Designing a nanobody against ribosomal protein bL21

This site on the large ribosomal subunit protein bL21 from Ferrimicrobium poses a mixed chemical problem. Its strands, loops and short stretch of helix set acidic and basic side chains among aliphatic ones, so a binder has to cover nonpolar surface without stranding a charge away from water.

The target sequence is MYAVVDVGSKQAKVFEGRTVLVERIHALAGDEVSLRPVLFVDDDRVLARSDELARVTVRGEIVDEVKGTKVIGFRYKSKANERKHFGHRQKYTRVKITSIVAE

The starting nanobody is EVQLQASGGGLVQPGGSLRLSCAASGITVSDYRISWYRQAPGKQREVVATILVDGITFYQDSVEGRFTISRDMAKNTVYLQMNSLKPEDTAVYFCNARPESRISIIYWGQGTQVTVSS

Predicted structure:
């Protein structure tokens, strides 16, 4: 049994008891969250239509914040005489999937 | 601060009725998906009834036709009207609220006890 959830710019396959990284949300560790499903699969049962998915609940618990790989930006042509490196690290929220239920 | 207060539980005979209330503050109930859950001793919490932002409702099979979820916008409250109660409906009942968004915080109310016994 698994679901596919929308985690920001992409979708992720999730299972109960496993973690997933999602786009940063402002929440405290231990807060319970819901993740919107786009697919639910349990053996022969496949739910994909919006009216079917309205009965699917994916719940998780906030674990912590994770920084991704540092991205170095360099703009040569659009900033004459400015050659500098700037760093940016994507922030993600780690969520432990606690429940996937289709009612 | 978002708060949900569930109330209206009690002791009732089989075949009787109760109305549970989930009064909300800090949110407008029509902007949220609201669900009633129940948990019997030694069992997992299960969803009983849900009302979506657009007003569509759905129910667990065992309560369909007996229970009705509704909203009162003036009181900012969601109700669960429970009719034809059976001993198997005995549980602590909880409400929750969440936005219909990609990822959302779930707000839970405290439980209210419903006991169906002769």
């Amino acid at each position: 049994m698994y679901a596919v959830v929308d985690v920001g710019s992409k979708q992720a396959k999730v299972f109960e008891g496993r973690t997933v990284l999602v786009e940063r949300i402002h929440a405290l560790a231990g807060d319970e969250v819901s993740l919107r499903p786009v697919l639910f699969v349990d053996d022969d049962r496949v739910l994909a239509r919006s009216d079917e998915l309205a009965r699917v609940t994916v719940r998780g618990e906030i674990v912590d914040e994770v920084k991704g790989t540092k991205v170095i930006g360099f703009r040569y042509k659009s900033k004459a005489n400015e050659r500098k490196h700037f760093g940016h690290r994507q922030k993600y929220t780690r969520v432990k999937i606690t429940s996937i239920v289709a009612e | 601060e978002v708060q949900l207060q569930a109330s209206g539980g009690g002791l009732v005979q089989p075949g009787g009725s109760l109305r549970l209330s989930c009064a909300a503050s800090g949110i407008t109930v029509s902007d949220y998906r609201i669900s009633w859950y129940r948990q019997a001793p030694g069992k997992q919490r299960e969803v009983v009834a849900t009302i979506l932002v657009d007003g569509i409702t759905f129910y667990q099979d065992s309560v369909e036709g007996r229970f009705t979820i509704s909203r009162d916008m003036a009181k900012n409250t969601v109700y669960l009207q429970m009719n034809s109660l059976k001993p198997e409906d005995t549980a602590v009942y909880f409400c929750n609220a969440r936005p219909e968004s990609r990822i959302s915080i779930i707000y839970w109310g405290q439980g209210t006890q419903v006991t169906v016994s002769s």

All structures and binding effects described here are calculated, and none is measured. Numbering runs sequentially along each chain and follows no antibody scheme.

At the outset, CDR3 lies along a target strand, with binder Arg102, Ser104 and Ile106 pairing backbone to backbone with target Arg36, Ser34 and Glu32, respectively. Binder Arg33 in CDR1 and Phe58 in CDR2 meet the target helix around Ala54. Each mutant is built on, and compared with, the best design so far, called the reference.

I56T/Y59A is predicted to improve binding and becomes the reference. In CDR2, position 56 has no lasting contact either way, while Ala59 grazes target Arg55, as the tyrosine does, and now Glu103 too. Binder Arg45 also comes near the like charge of target Arg59. These contacts do not explain the gain.

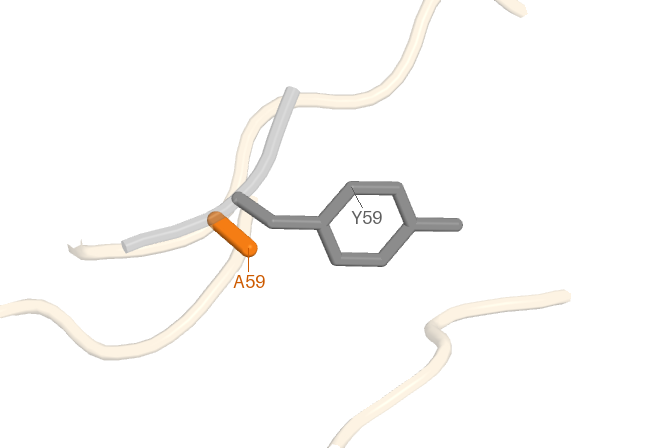
Y59A is shown with no target residue near enough to draw; in close-ups the old side chain is gray, the new one orange and target residues blue. Here and below, any dashes link polar atoms that lie close in one sampled model; some don't hold up in repeat predictions, and the text doesn't count them.

With A59Y/I106M, computed binding goes down sharply, and the nanobody cannot be placed reliably. In the reference, binder Ile106 rests against target Glu32, Val33, Ser34 and Arg59. Since Tyr59 merely restores a starting residue, the flexible, unbranched methionine is the likelier cause.

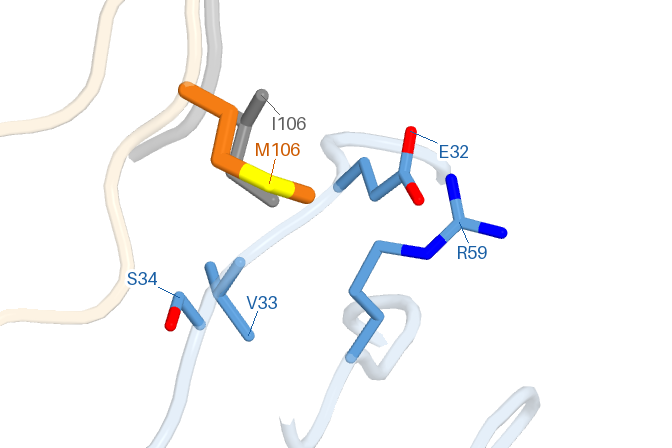
I106M is overlaid on the reference pose beside target Glu32, Val33, Ser34 and Arg59.

L52I/I106V is predicted to impair binding greatly. Binder Val106 keeps the backbone hydrogen bond to target Glu32 but, being one carbon smaller, no longer reaches target Arg59. In CDR2, position 52 loses its glancing contact with target Ala54. The lost packing may matter, though neither swap is tested alone.

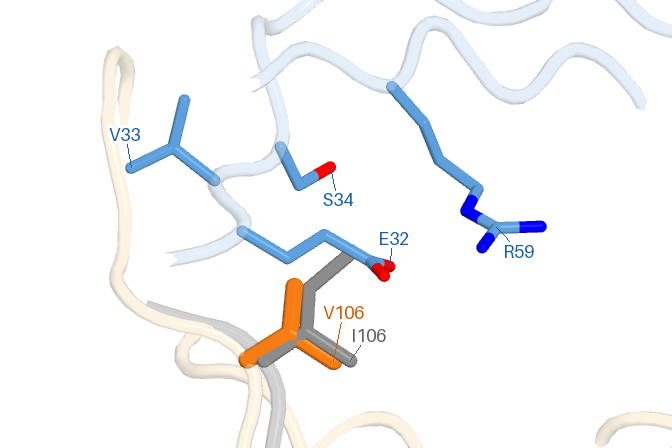
I106V is shown with target Glu32, Val33, Ser34 and Arg59.

Computed binding goes far down for S101R/R102N/S104F/I106V, leaving no trustworthy pose. The reference uses Arg102 to form salt bridges with target Asp6 and Glu23, which asparagine cannot do. Phenylalanine at binder position 104 may also crowd the paired backbones.

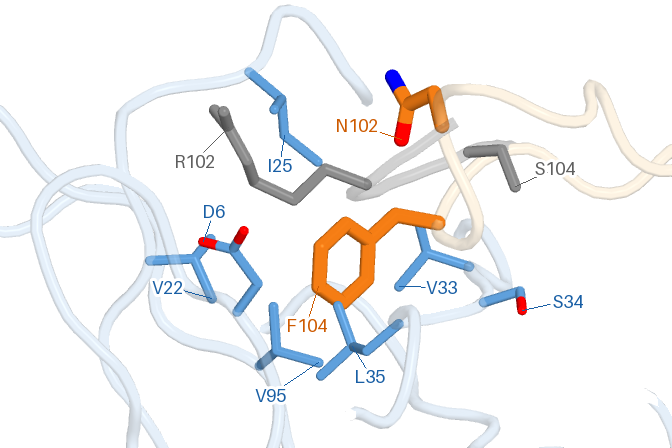
R102N/S104F is superimposed on the reference pose near target Asp6, Val22, Ile25, Val33, Ser34 and Leu35.

For R98Y/S104G, computed binding goes up, and both CDR3 swaps are carried forward. Tyr98 gives up the arginine's hydrogen bond to target Ser34, but lies against target Ser34, Thr57 and Arg59 and bonds to the backbone of target Val58. Binder Gly104 keeps the strand pairing and adds a backbone hydrogen bond to target Ser34. Nearby, binder Arg33 bonds to the target Val56 backbone, binder Tyr37 bonds to target Arg59, and binder Pro99 settles on target Ser34, although binder Phe58 leaves target Ala54. A neutral ring may suit the neighborhood of Arg59 better than another cation, and glycine may let the strands sit closer.

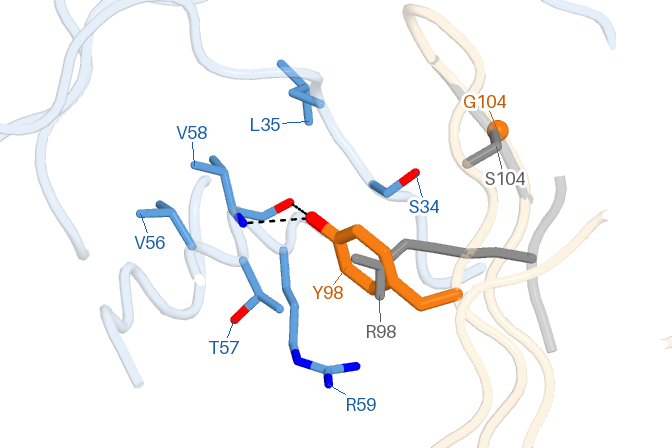
R98Y/S104G is shown with target Ser34, Thr57, Val58 and Arg59.

Y98K/I103T/G104Y/I106L is predicted to impair binding severely, and no dependable complex emerges. The swaps remove the ring at binder position 98, make the residue facing target Val22 and Ile25 smaller and more polar, and reshape the paired strand. Any of these could contribute.

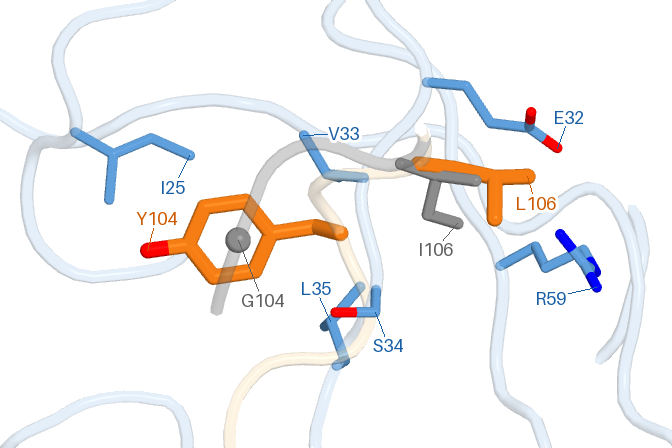
G104Y/I106L is overlaid on the reference pose among target Ile25, Glu32, Val33, Ser34 and Arg59.

R33I/S101Y/G104R/I106N sends computed binding steeply down, with no reliable pose to inspect. Isoleucine cannot reproduce the hydrogen bonds from binder Arg33 to the target backbone at Ala54 and Val56. The binder strand also acquires a long cation at 104 and a polar amide at 106, both plausibly awkward where the chains meet closely.

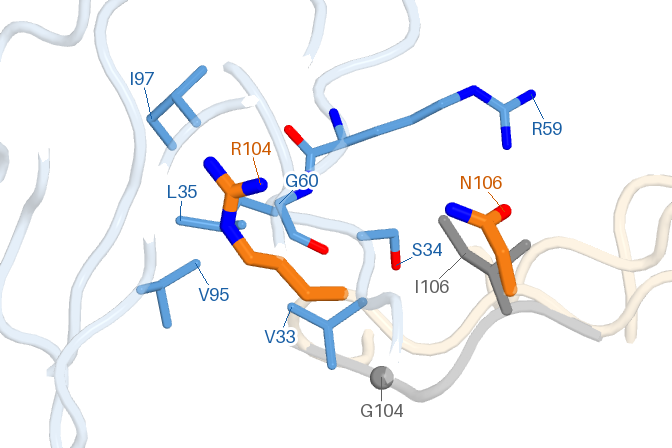
G104R/I106N is placed on the reference pose near target Val33, Ser34, Leu35 and Arg59.

P99S/R102P is predicted to impair binding. Binder Ser99 only brushes target Ser34. Binder Pro102 retains the backbone bond to target Arg36 and touches target Asp6, but the salt bridge to target Glu23 is gone. Hydrogen bonds to target Val56, Val58 and Arg59 also disappear, suggesting a shift that spreads beyond the swapped residues.

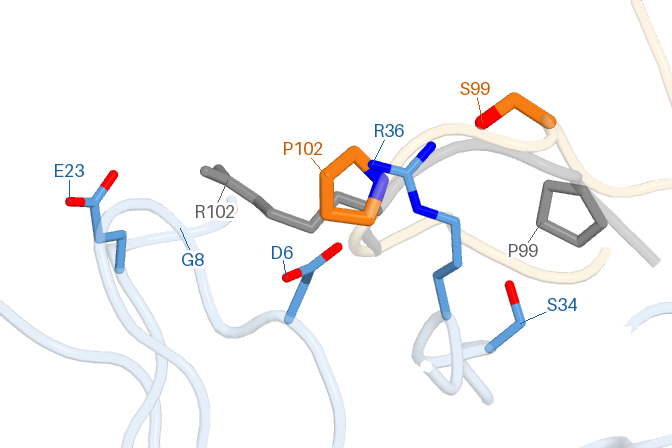
P99S/R102P is shown with target Asp6, Gly8, Glu23, Ser34 and Arg36.

With R33Y/R102N/G104R/I106K, computed binding goes down heavily and the binding mode is unresolved. The binder loses the arginines that engage the target helix and Glu23, while its Lys106 would put positive charge near target Arg59. Their separate costs cannot be told apart.

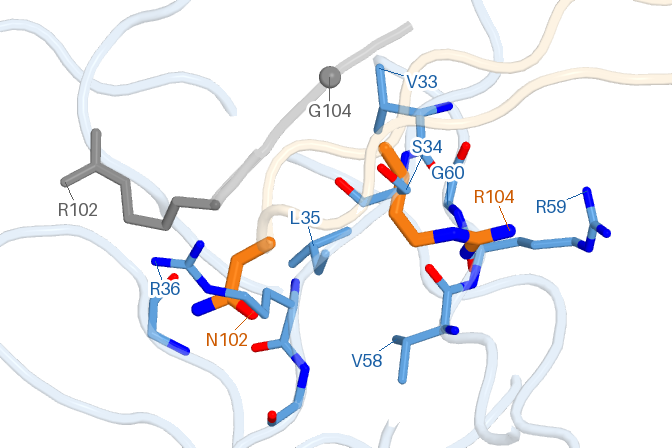
R102N/G104R is superimposed on the reference pose beside target Asp6, Val33, Ser34, Leu35 and Arg36.

Computed binding goes down with R102Y/I105L. Binder Tyr102 covers target Asp6, Val7 and Gly8 and keeps its backbone pairing, but cannot form the salt bridge to target Glu23. Binder Leu105 trades faint contacts for packing against target Asp31. The extra packing perhaps fails to repay the lost charge beside these acidic residues.

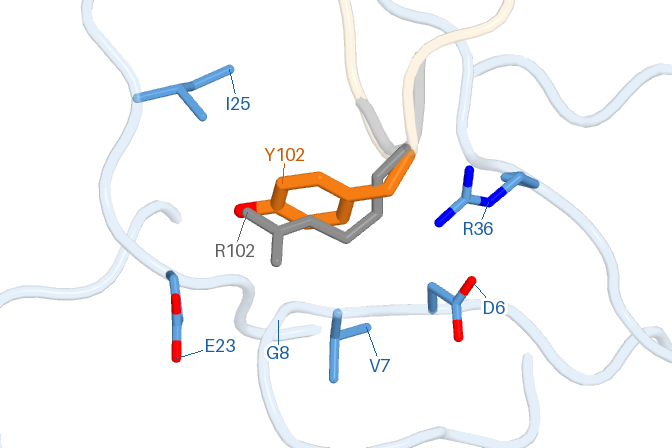
R102Y is shown with target Asp6, Val7, Gly8, Glu23 and Arg36.

L52V/N96Q/Y98L/I106V is predicted to impair binding. Target Arg59 loses its packing with binder positions 98 and 106 and its hydrogen bond to binder Tyr37, and the bonds to the target backbone at Val56 and Val58 go too. Binder positions 52 and 96 remain peripheral. A new salt bridge from binder Arg33 to target Glu103 apparently does not compensate.

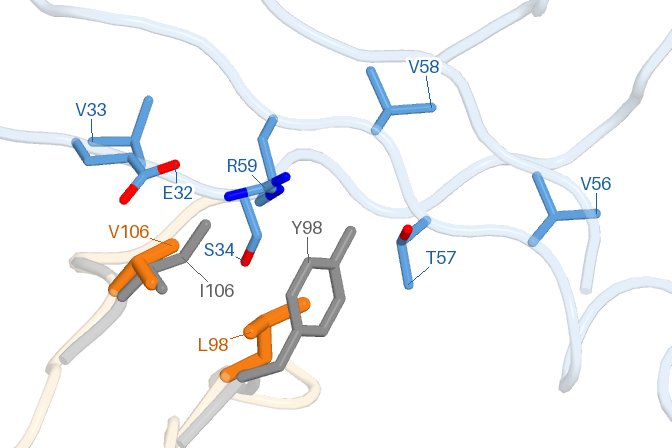
Y98L/I106V is shown with target Glu32, Ser34, Thr57, Val58 and Arg59.

F58D/S101L takes computed binding a long way down. Binder Asp58 makes a salt bridge with target Arg55, but the ring's packing against target Arg55 and Glu103 is lost, as is the bond from binder Arg33 to target Val56. Binder position 101 still just skims target Arg36. An ion pair is probably a poor substitute for aromatic surface here, especially near another carboxylate.

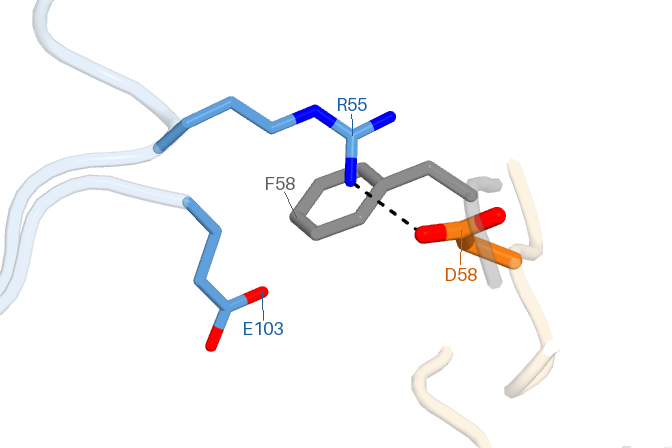
F58D is shown with target Arg55 and Glu103.

I105R/I106E is predicted to impair binding strongly, and yields no credible pose. Binder Ile105 has only light contacts to lose, whereas glutamate at 106 would replace a well-packed hydrocarbon with a negative charge beside target Glu32. Repulsion and the cost of shedding water are reasonable suspects.

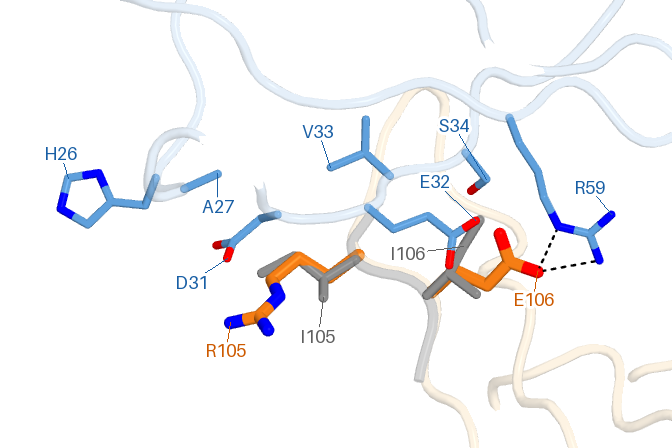
I105R/I106E is shown with target Asp31, Glu32, Val33, Ser34 and Arg59.

For F58Y/Y98P, computed binding goes down by a wide margin. Binder Tyr58 still lies against target Arg55 and adds a hydrogen bond to it, but binder Pro98 holds no stable contact. The bond from binder Tyr37 to target Arg59 and the added bond from binder Gly104 to target Ser34 vanish. Proline may distort CDR3, outweighing gains such as a salt bridge from binder Arg45 to target Glu32.

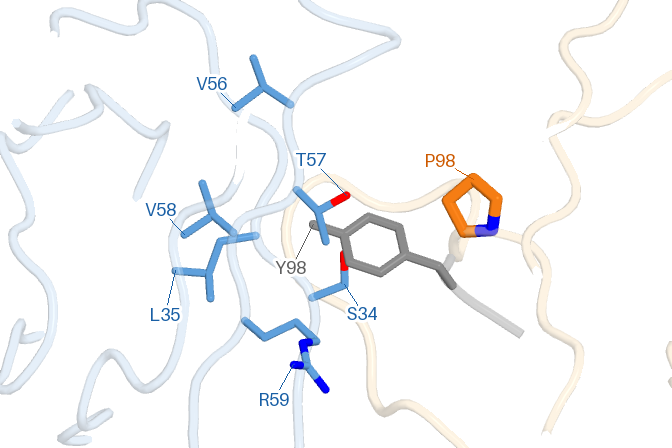
Y98P is shown with target Ser34, Thr57, Val58 and Arg59.

F58N/R102N is predicted to impair binding badly. Binder Asn58 falls out of contact. Binder Asn102 hydrogen-bonds to target Arg36 but abandons target Asp6, Gly8 and Glu23, and binder Arg33 and Tyr37 lose their hydrogen bonds to the target. Short amides seem unable to span the distances that the larger side chains cover.

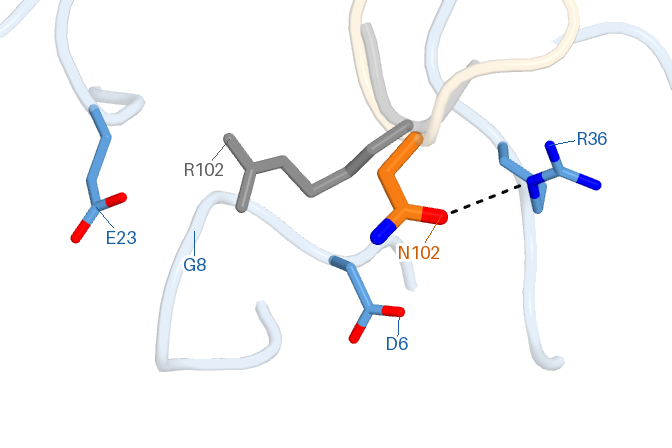
R102N is shown with target Asp6, Gly8, Glu23 and Arg36.

V53A/Y98F/P99K/S101E is predicted to improve binding and becomes the reference. Binder Phe98 keeps the packing on target Ser34 and Thr57, without the contact to target Arg59 or the hydrogen bond to target Val58. Binder Ala53 has no persistent contact, and binder Lys99 and Glu101 only graze the target. The gains lie elsewhere: binder Arg33 exchanges its bond to target Val56 for one to Thr57 and a salt bridge with target Glu103, which binder Thr50 also engages. That rearrangement may explain the result, but no single swap can be credited.

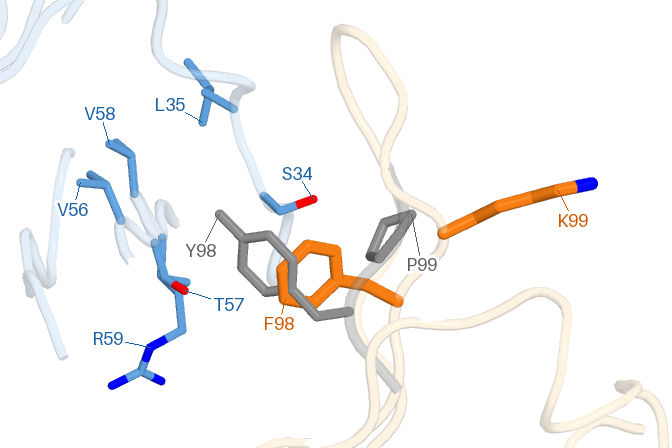
Y98F/P99K is shown with target Ser34, Val56, Thr57, Val58 and Arg59.

This mutant is the best design overall, with predicted binding far above that of the start, from which it differs by V53A/I56T/Y59A/R98F/P99K/S101E/S104G. Its interface is modelled with confidence.

Its sequence is EVQLQASGGGLVQPGGSLRLSCAASGITVSDYRISWYRQAPGKQREVVATILADGTTFAQDSVEGRFTISRDMAKNTVYLQMNSLKPEDTAVYFCNAFKEERIGIIYWGQGTQVTVSS

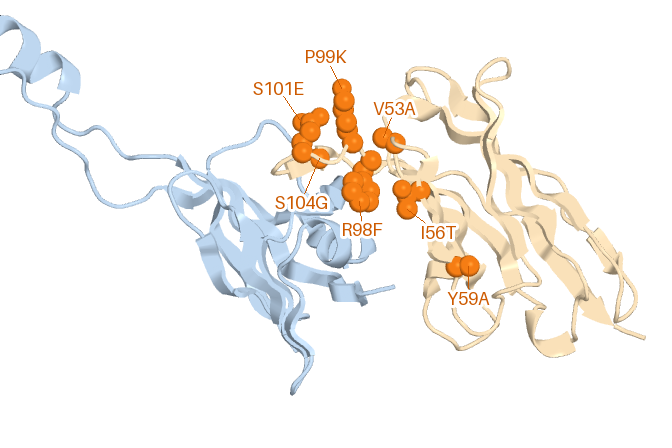
The whole final complex shows the target in pale blue, the binder in pale orange and the side chains that differ from the start as orange spheres.

The predictions favor a CDR3 that pairs with the target backbone at Glu32, Ser34 and Arg36. Along the binder strand they favor arginine at 102 near the acidic patch, although its salt bridge is absent from the final model, isoleucine at 103 against target Val22 and Ile25, glycine at 104, and isoleucine at 106. Around it they favor aromatic rings at binder positions 58 and 98, with binder Arg33 reaching target Ala54, Thr57 and Glu103. The things to avoid are bulk at 104, small polar residues at 58, proline at 98, and replacement of Arg102 or Ile106, even by a close relative of isoleucine. Because every mutant combines swaps, these preferences remain inferences from the overall pattern.